Mutational analysis of a minibinder against MoeB

The target is molybdopterin biosynthesis protein MoeB from unclassified Syntrophaceae.

Target sequence: MRISAADVYQSVKEGKATLVCAYKQEEICRSMWIDGAVSLSEFESRLPGPAKDHAIIFYCGSGVVAARIAGTYLNRGYTNIKVLDGGIAAWKKAGYSLAGEK

Starting minibinder: MKKYFYIVEVLASKEIYEKHKDFFSPENGYYAFQQVFTADAKNKKELEKVGKKNAKKFLKENGIDIDLDDIVVIAVSEKLYEKLKKEQ

A model of the two together, with the target as the first chain:
Amino acid sequence: MRISAADVYQSVKEGKATLVCAYKQEEICRSMWIDGAVSLSEFESRLPGPAKDHAIIFYCGSGVVAARIAGTYLNRGYTNIKVLDGGIAAWKKAGYSLAGEK
Amino acid sequence: MKKYFYIVEVLASKEIYEKHKDFFSPENGYYAFQQVFTADAKNKKELEKVGKKNAKKFLKENGIDIDLDDIVVIAVSEKLYEKLKKEQ
Repeated sequence: MRISAADVYQSVKEGKATLVCAYKQEEICRSMWIDGAVSLSEFESRLPGPAKDHAIIFYCGSGVVAARIAGTYLNRGYTNIKVLDGGIAAWKKAGYSLAGEK
Repeated sequence: MKKYFYIVEVLASKEIYEKHKDFFSPENGYYAFQQVFTADAKNKKELEKVGKKNAKKFLKENGIDIDLDDIVVIAVSEKLYEKLKKEQ
């Protein structure tokens, strides 16, 4: 399921969802860091800790990598998986900043 | 000027994908072009502009017209570039 930049911003601000940068190569995430996000490796180090219905939002540059990673978690029985629709491109179009750009 | 290594990510509509299957891979409801490139630029901010322009030109030369705002440019190290280049 895809989620808008505005809804991602609100869900993270309210502490209701875990925001995950979906790239396995963490170097890539450092150029597009959303404030409050965790890396994929950090998120995976917490497994199986979060409940299967915990809200998890994946993001990447465009949404492609996030959708692939989201699919693997859906196959593992997670029921509340979302993808930032349009990735960082949509995030910037919506007027939101990345970490270190303020 | 510095030499940069970067990833381009572009999403296509289903219609564009159907006409250009050599350029886009289907991934869970997305149709993605992902390739690595090099370019000279003054800094990372200027790299984003140069990378988007070069990607748009490259795609346009192949009949694919994508808005600059839909092109994602991601600076990476030379080491990561070489790894990804081998995987292409």

All structures and outcomes here come from computed predictions of the interface, and none is measured.

(1) The first design carries E9K, E48Y and L80F. In the starting binder, Glu9 on strand 1 hydrogen-bonds to target Tyr23 and Ser62, Glu48 on helix 2 forms a salt bridge with target Lys92, and Leu80 on helix 3 rests against target Gln25, Glu27 and Ile28. The design ranks far lower and is dropped. No reliable complex is predicted, so the charge reversal cannot be separated from the added aromatic bulk.

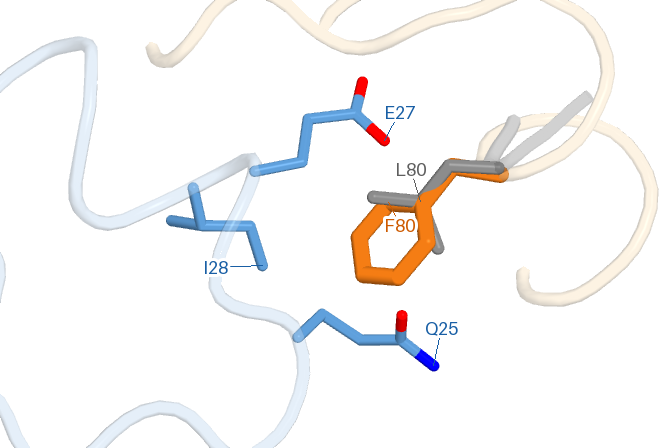
L80F near target Gln25, Glu27 and Ile28, overlaid on the earlier pose, with the old side chain gray, the new one orange and target residues blue. These views use one predicted model apiece and draw its polar contacts as dashes; the text counts only contacts that most of the models share.

(2) E9Y, L11A and V72L alter the binder's sheet around target Ser62. All the original residues touch that serine, with Leu11 also reaching target Val64 and Val72 target Gly61. This is a much poorer predicted binder, and the start is kept. Its placement is uncertain; a tyrosine ring may not fit where the carboxylate accepted hydrogen bonds.

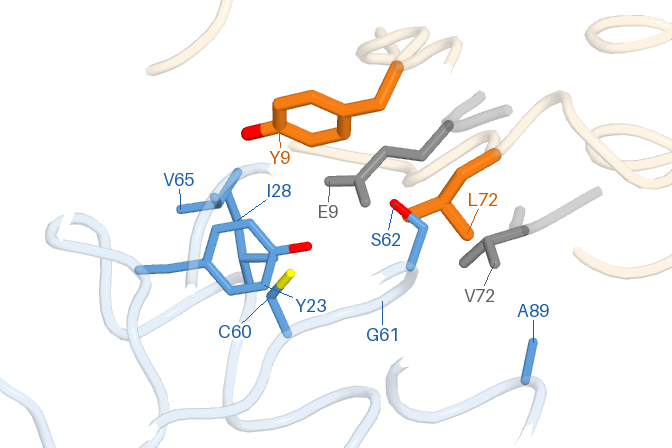
E9Y and V72L with target Tyr23, Gly61, Ser62 and their neighbors.

(3) A32E, D69V and V76T replace binder Ala32, which faces target Val64 from strand 3, and two loop residues: Asp69, against target Lys93, and Val76, which grazes target Glu27 and Ile28. The modelled interaction gets much weaker, so none is retained. No dependable pose emerges, and placing a charge against a nonpolar valine is one possible cause.

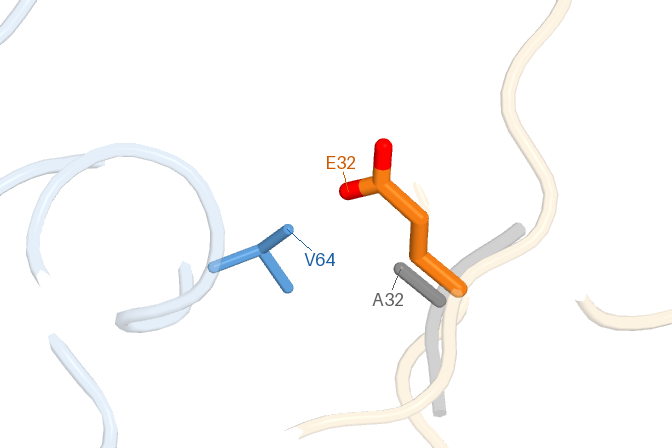
A32E beside target Val64, overlaid on the earlier pose.

(4) Next come L11V, N28R and A75P. Binder Leu11 contacts target Ser62 and Val64, loop residue Asn28 contacts target Ala67, and Ala75 on strand 4 only brushes target Ser31. The design ranks higher and becomes the working design. Val11 keeps only the serine contact, Arg28 extends along the target helix from Ala67 to Gly71, and Pro75 settles against target Ser31. The longer arginine and the proline ring plausibly cover more surface, though their contributions are not isolated.

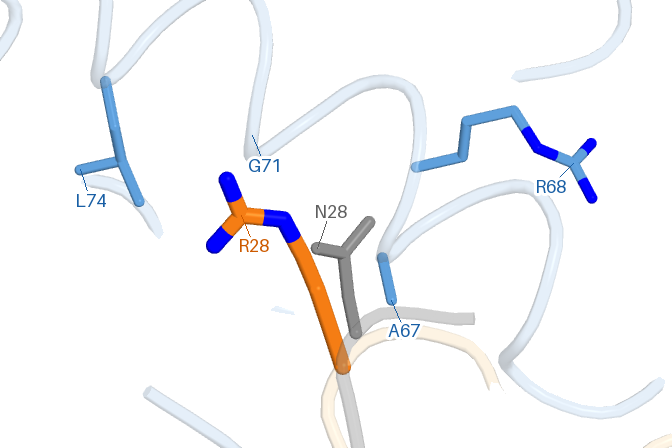
N28R alongside target Ala67, Arg68, Gly71 and Leu74.

(5) E9A removes the binder carboxylate that bonds to target Tyr23 and Ser62, D70L removes a loop salt bridge to target Lys93, and L80V shortens the side chain lying on target Gln25, Glu27 and Ile28. The set is expected to hurt greatly and is discarded. The binder cannot be placed with confidence, perhaps because polar anchors disappear at separate sites together.

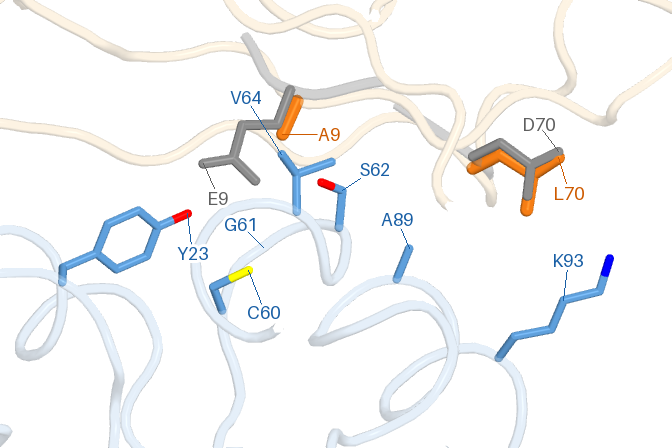
E9A and D70L with target residues including Tyr23, Ser62 and Lys93.

(6) With E9M, P75Y and V76H, the binder exchanges its hydrogen-bonding Glu9, the proline against target Ser31, and the valine skimming target Glu27 and Ile28. It ranks far below the working design and has no well-defined pose. Methionine approximates glutamate's length but is a poor hydrogen-bond acceptor, and the new aromatic rings may add crowding.

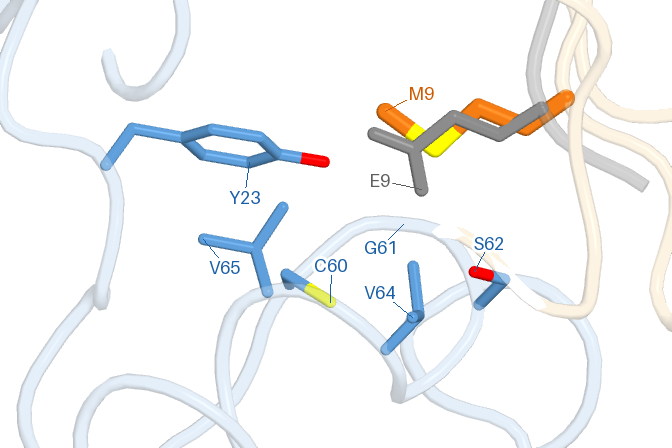
E9M near target Tyr23, Gly61 and Ser62, overlaid on the earlier pose.

(7) V11L, R28Q and V72K change binder residues that touch, respectively, target Ser62, target Ala67 and Gly71, and target Gly61 and Ala89. A much poorer predicted binder results, leaving the working design in place. Its contacts cannot be assigned reliably. Leu11 was compatible with the starting pose, so suspicion falls more on the shortened residue 28 or on lysine's charge in a small nonpolar site.

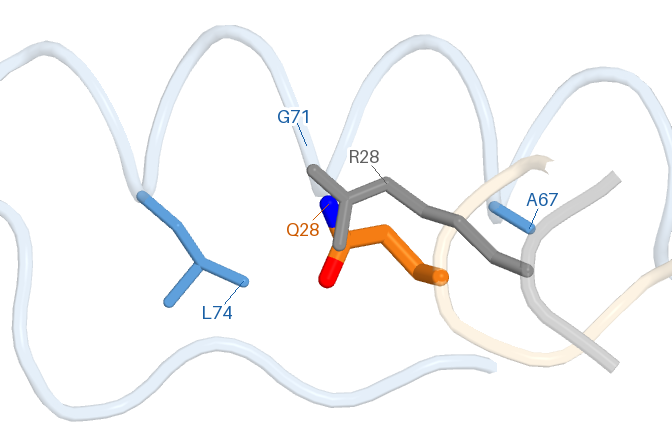
R28Q beside target Ala67, Gly71 and Leu74.

(8) This design combines Y30F, K57E and D70N. Binder Tyr30 on strand 3 lies against target Arg2, Gly63, Val64 and Ala67 and hydrogen-bonds to target Asp85. Binder Asp70 pairs with target Lys93, while Lys57 on helix 2 has no persistent partner. The modelled interaction gets much stronger, and all three mutations enter the working design. Phe30 keeps the ring contacts and adds target Val83, Asn70 merely grazes target Ala89, and Glu57 stays off the interface. Elsewhere, binder Glu27 gains target Ala67, Val72 gains target Ile88, and the Pro75 backbone hydrogen-bonds to target Ser31. Losing the hydroxyl may let the ring seat better, outweighing the polar bonds given up.

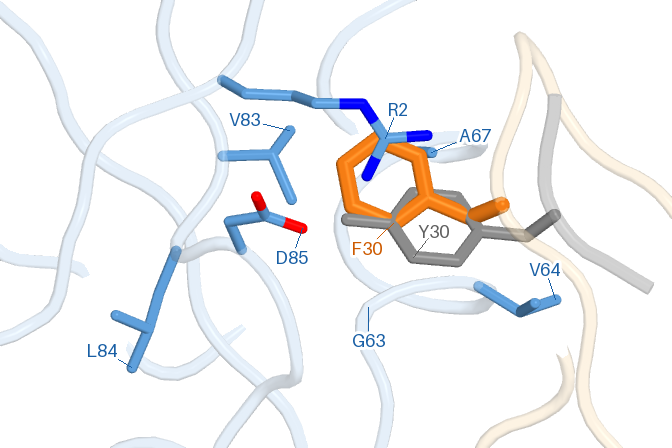
Y30F among target Arg2, Gly63, Val64, Ala67, Val83 and Asp85.

(9) E9I, E48D and S77G affect polar contacts: binder Glu9 with target Tyr23 and Ser62, Glu48 with target Lys92, and loop residue Ser77 with target Glu27. The design ranks lower and is not kept. Ile9 still touches target Gly61 and Ser62 but makes no hydrogen bonds, the shorter Asp48 scarcely reaches the lysine, and Gly77 retains only its backbone bond. Contacts with target Gly71 and Ile88 also lapse. Packing apparently preserves the pose without replacing the polar interactions.

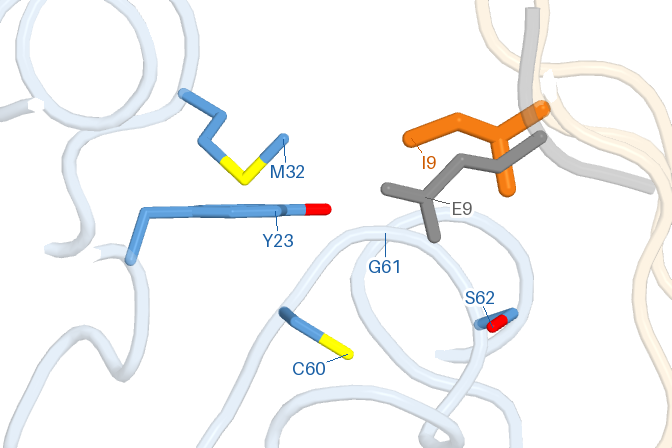
E9I with target Tyr23, Met32, Cys60, Gly61 and Ser62.

(10) S25I, F58Y and N62R replace binder Ser25 on strand 2, which lightly touches target Val64, and two helix 2 residues with no regular target contact. Predicted binding is essentially unchanged, and the working design stands. Ile25 now leans on the valine, but this extra nonpolar contact brings no evident net benefit. Tyr58 and Arg62 remain outside the interface.

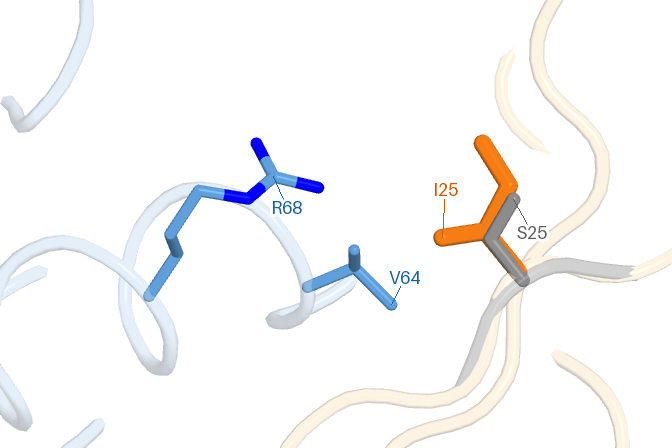
S25I near target Val64 and Arg68.

(11) The mutations are V11A, E27V and V76M. Binder Val11 touches target Ser62, binder Glu27 on strand 2 lies along target Val64 and Ala67 and forms a salt bridge with target Arg68, and binder Val76 is peripheral. Together they are expected to hurt substantially and are rejected. Val27 loses the salt bridge and target Val64, Ala11 hardly reaches the serine, and Met76 stays marginal. Binder Ile7 and Val72 also lose target Ile28 and Ile88, respectively. Lost charge pairing and shorter side chains probably loosen the sheet's fit.

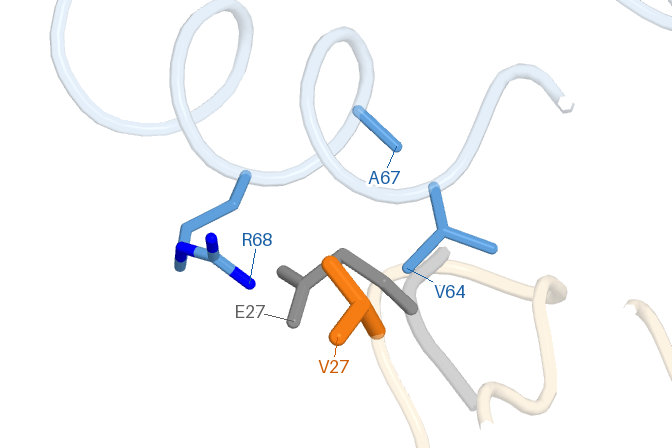
Binder E27V facing target Val64, Ala67 and Arg68.

(12) A32G deletes the binder methyl group against target Val64, K53E reverses a helix 2 charge outside the interface, and N70D replaces the asparagine that brushes target Ala89. The design ranks about level with the working design and is not adopted. Gly32 has little contact with the valine, Asp70 restores the salt bridge to target Lys93, and binder Glu9 gains a hydrogen bond to the target Gly61 backbone. These gains and losses may cancel, or each may be small.

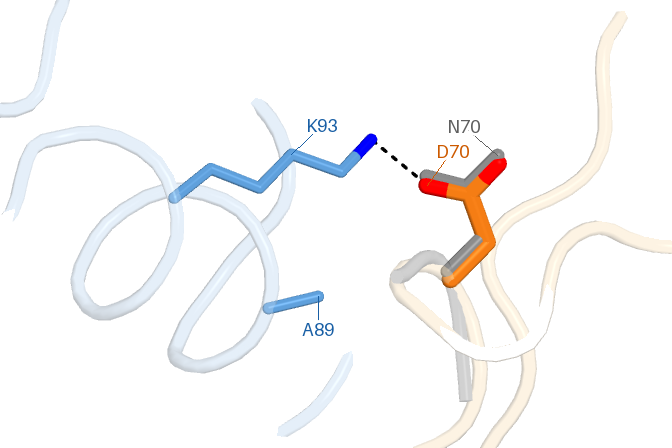
N70D with target Ala89 and Lys93.

(13) F30Q, Q34M and K44Q replace the binder ring that spans target Arg2, Gly63, Val64, Ala67 and Val83, a strand 3 glutamine just reaching target Tyr23 and Val65, and a helix 2 lysine without a stable partner. The modelled interaction becomes far weaker, and the mutations are dropped. Gln30 loses target Ala67 and Val83, and binder Val72 loses target Ile88, although Met34 engages target Val65. A flexible amide is probably a poor substitute for a broad hydrophobic ring.

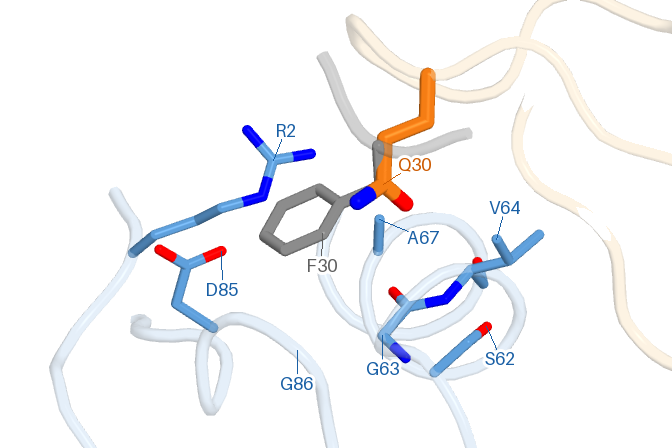
F30Q near target Arg2, Gly63, Val64 and Ala67.

(14) In R28Q, K44R and S77A, the binder gives up the arginine on target Ala67 and Gly71, the unengaged Lys44, and the hydroxyl bonded to target Glu27. It is a far poorer predicted binder than the working design. Gln28 trades packing for a hydrogen bond to the target Ala67 backbone, Arg44 skims target Ser31, and Ala77 keeps only its backbone bond. Reduced coverage of the helix, the missing hydroxyl, or both could be responsible.

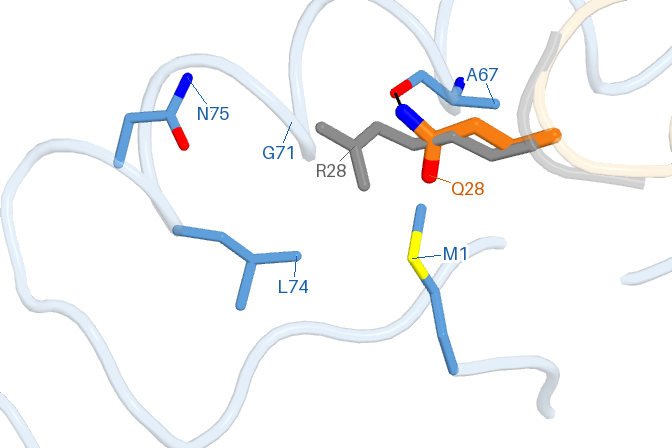
R28Q with target Met1, Ala67, Gly71, Leu74 and Asn75.

(15) F30Y, N70D and P75A restore starting residues where binder Phe30 reaches target Val83, Asn70 grazes target Ala89, and the Pro75 backbone bonds to target Ser31. The design ranks much lower and is set aside. The salt bridge to target Lys93 returns, but Tyr30 loses the valine, Ala75 disengages, and binder Val11 loses target Ser62. Because N70D also appears in the neutral design 12, the added hydroxyl or the loss of proline's rigidity is the likelier cause.

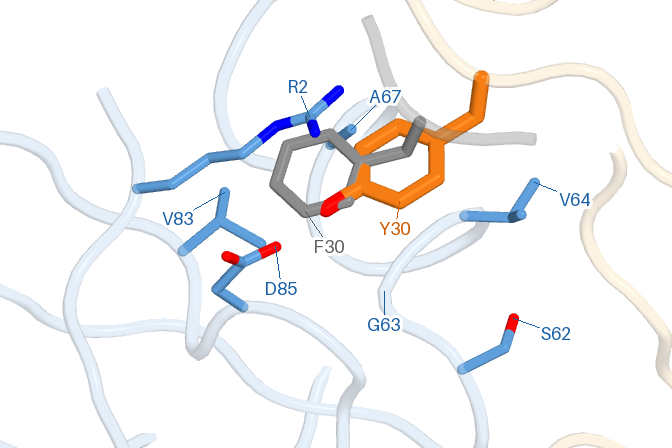
F30Y among target Arg2, Val64, Ala67, Val83 and Asp85.

(16) E9R, K44P and K83I change the binder glutamate bonded to target Tyr23 and Ser62, a noncontacting lysine in helix 2, and a helix 3 lysine at the edge of target Gln25. The combination is expected to hurt severely and is not carried forward. No trustworthy complex is obtained. Arginine cannot accept glutamate's hydrogen bonds, and proline may also distort the helix.

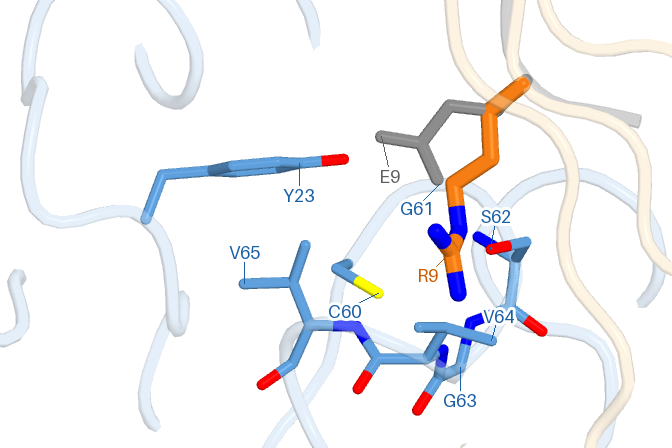
E9R near target Tyr23 and Cys60 through Val65, overlaid on the earlier pose.

(17) S25P, F30Q and A32P all lie around target Val64, which binder Ser25 touches lightly and Phe30 and Ala32 more closely. The modelled interaction weakens sharply, so the working design remains. The binder shifts, none of the new residues holds a target contact, and binder Arg28 leaves target Ala67 and Gly71. Prolines lack the backbone NH used in strand pairing and may deform the sheet, compounding the loss of the ring.

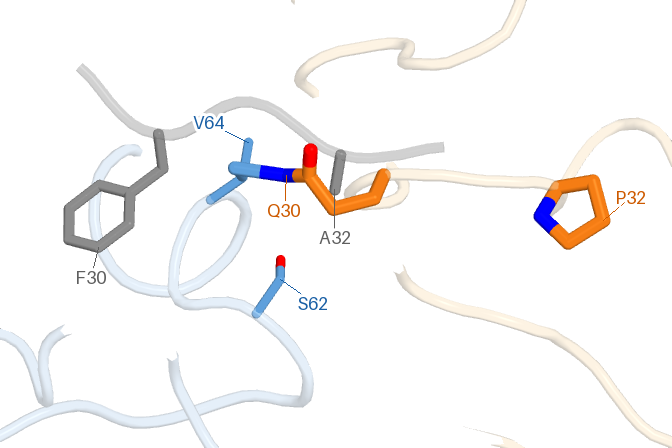
F30Q and A32P near target Ser62 and Val64, with the previous binder overlaid on the new pose.

(18) E9Y, R28S and A32W replace binder Glu9 at target Tyr23, Gly61 and Ser62, Arg28 at target Ala67 and Gly71, and Ala32 at target Val64. The result ranks far lower and is discarded. Its position on the target is unresolved. Large rings may prevent the sheet from approaching closely, while serine lacks arginine's reach.

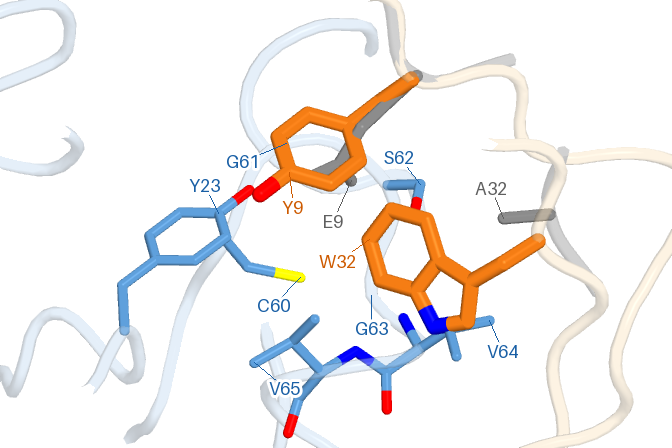
E9Y and A32W near target Tyr23, Ser62 and Val64, overlaid on the earlier pose.

(19) Q34A, E48Y and L80F alter binder Gln34, at the margin of target Tyr23 and Val65, Glu48, paired with target Lys92, and Leu80, against target Gln25, Glu27 and Ile28. This much poorer predicted binder is not retained. Ala34 makes no lasting contact, Tyr48 exchanges the salt bridge for a hydrogen bond, and Phe80 keeps leucine's partners. The pose moves, and binder Glu27 loses packing against target Ala67 and Arg68. The bulkier side chains may push the sheet out of alignment.

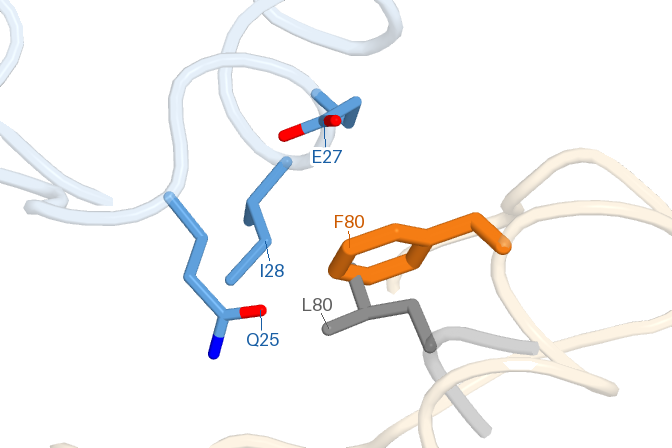
L80F against target Gln25, Glu27 and Ile28.

The best design overall is design 8, which carries L11V, N28R, Y30F, K57E, D70N and A75P. It ranks far higher than the start and has a confidently predicted interface.

Final sequence: MKKYFYIVEVVASKEIYEKHKDFFSPERGFYAFQQVFTADAKNKKELEKVGKKNAKEFLKENGIDIDLDNIVVIPVSEKLYEKLKKEQ

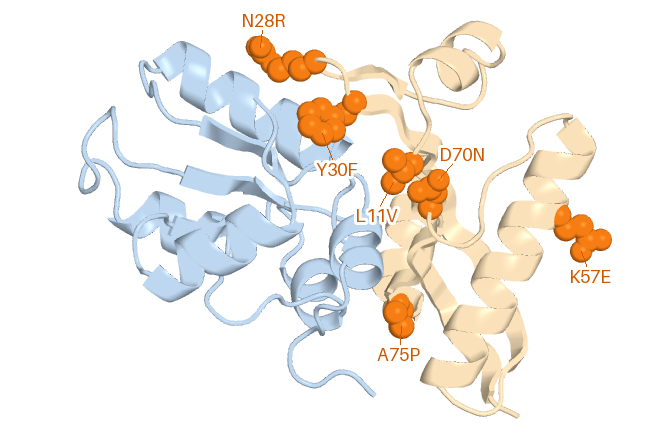
The final complex, with the target pale blue, the binder pale orange and side chains that differ from the start as orange spheres.

The predictions favor a binder sheet fitted closely over target residues Gly61 to Arg68. They prefer glutamate at binder position 9 for hydrogen bonds to target Tyr23 and Ser62, glutamate at 27 for target Arg68, and a hydroxyl-free aromatic ring at 30 for the patch around target Val64, Ala67 and Val83. Compact nonpolar residues suit binder positions 11, 32 and 72, and a long arginine suits 28.

Around this center, the favored binder has Ile7, Ile74 and Leu80 covering target Ile28, Pro75 meeting target Ser31, Ser77 bonding to target Glu27, and Glu48 pairing with target Lys92. The salt bridge to target Lys93 appears dispensable. The predictions disfavor replacing binder Glu9, adding polarity at 30, placing charge or bulk at 32 or 72, introducing prolines at 25 and 32, and putting aromatic rings at 48 and 80. Because every design changes several residues, these preferences are inferences from combinations.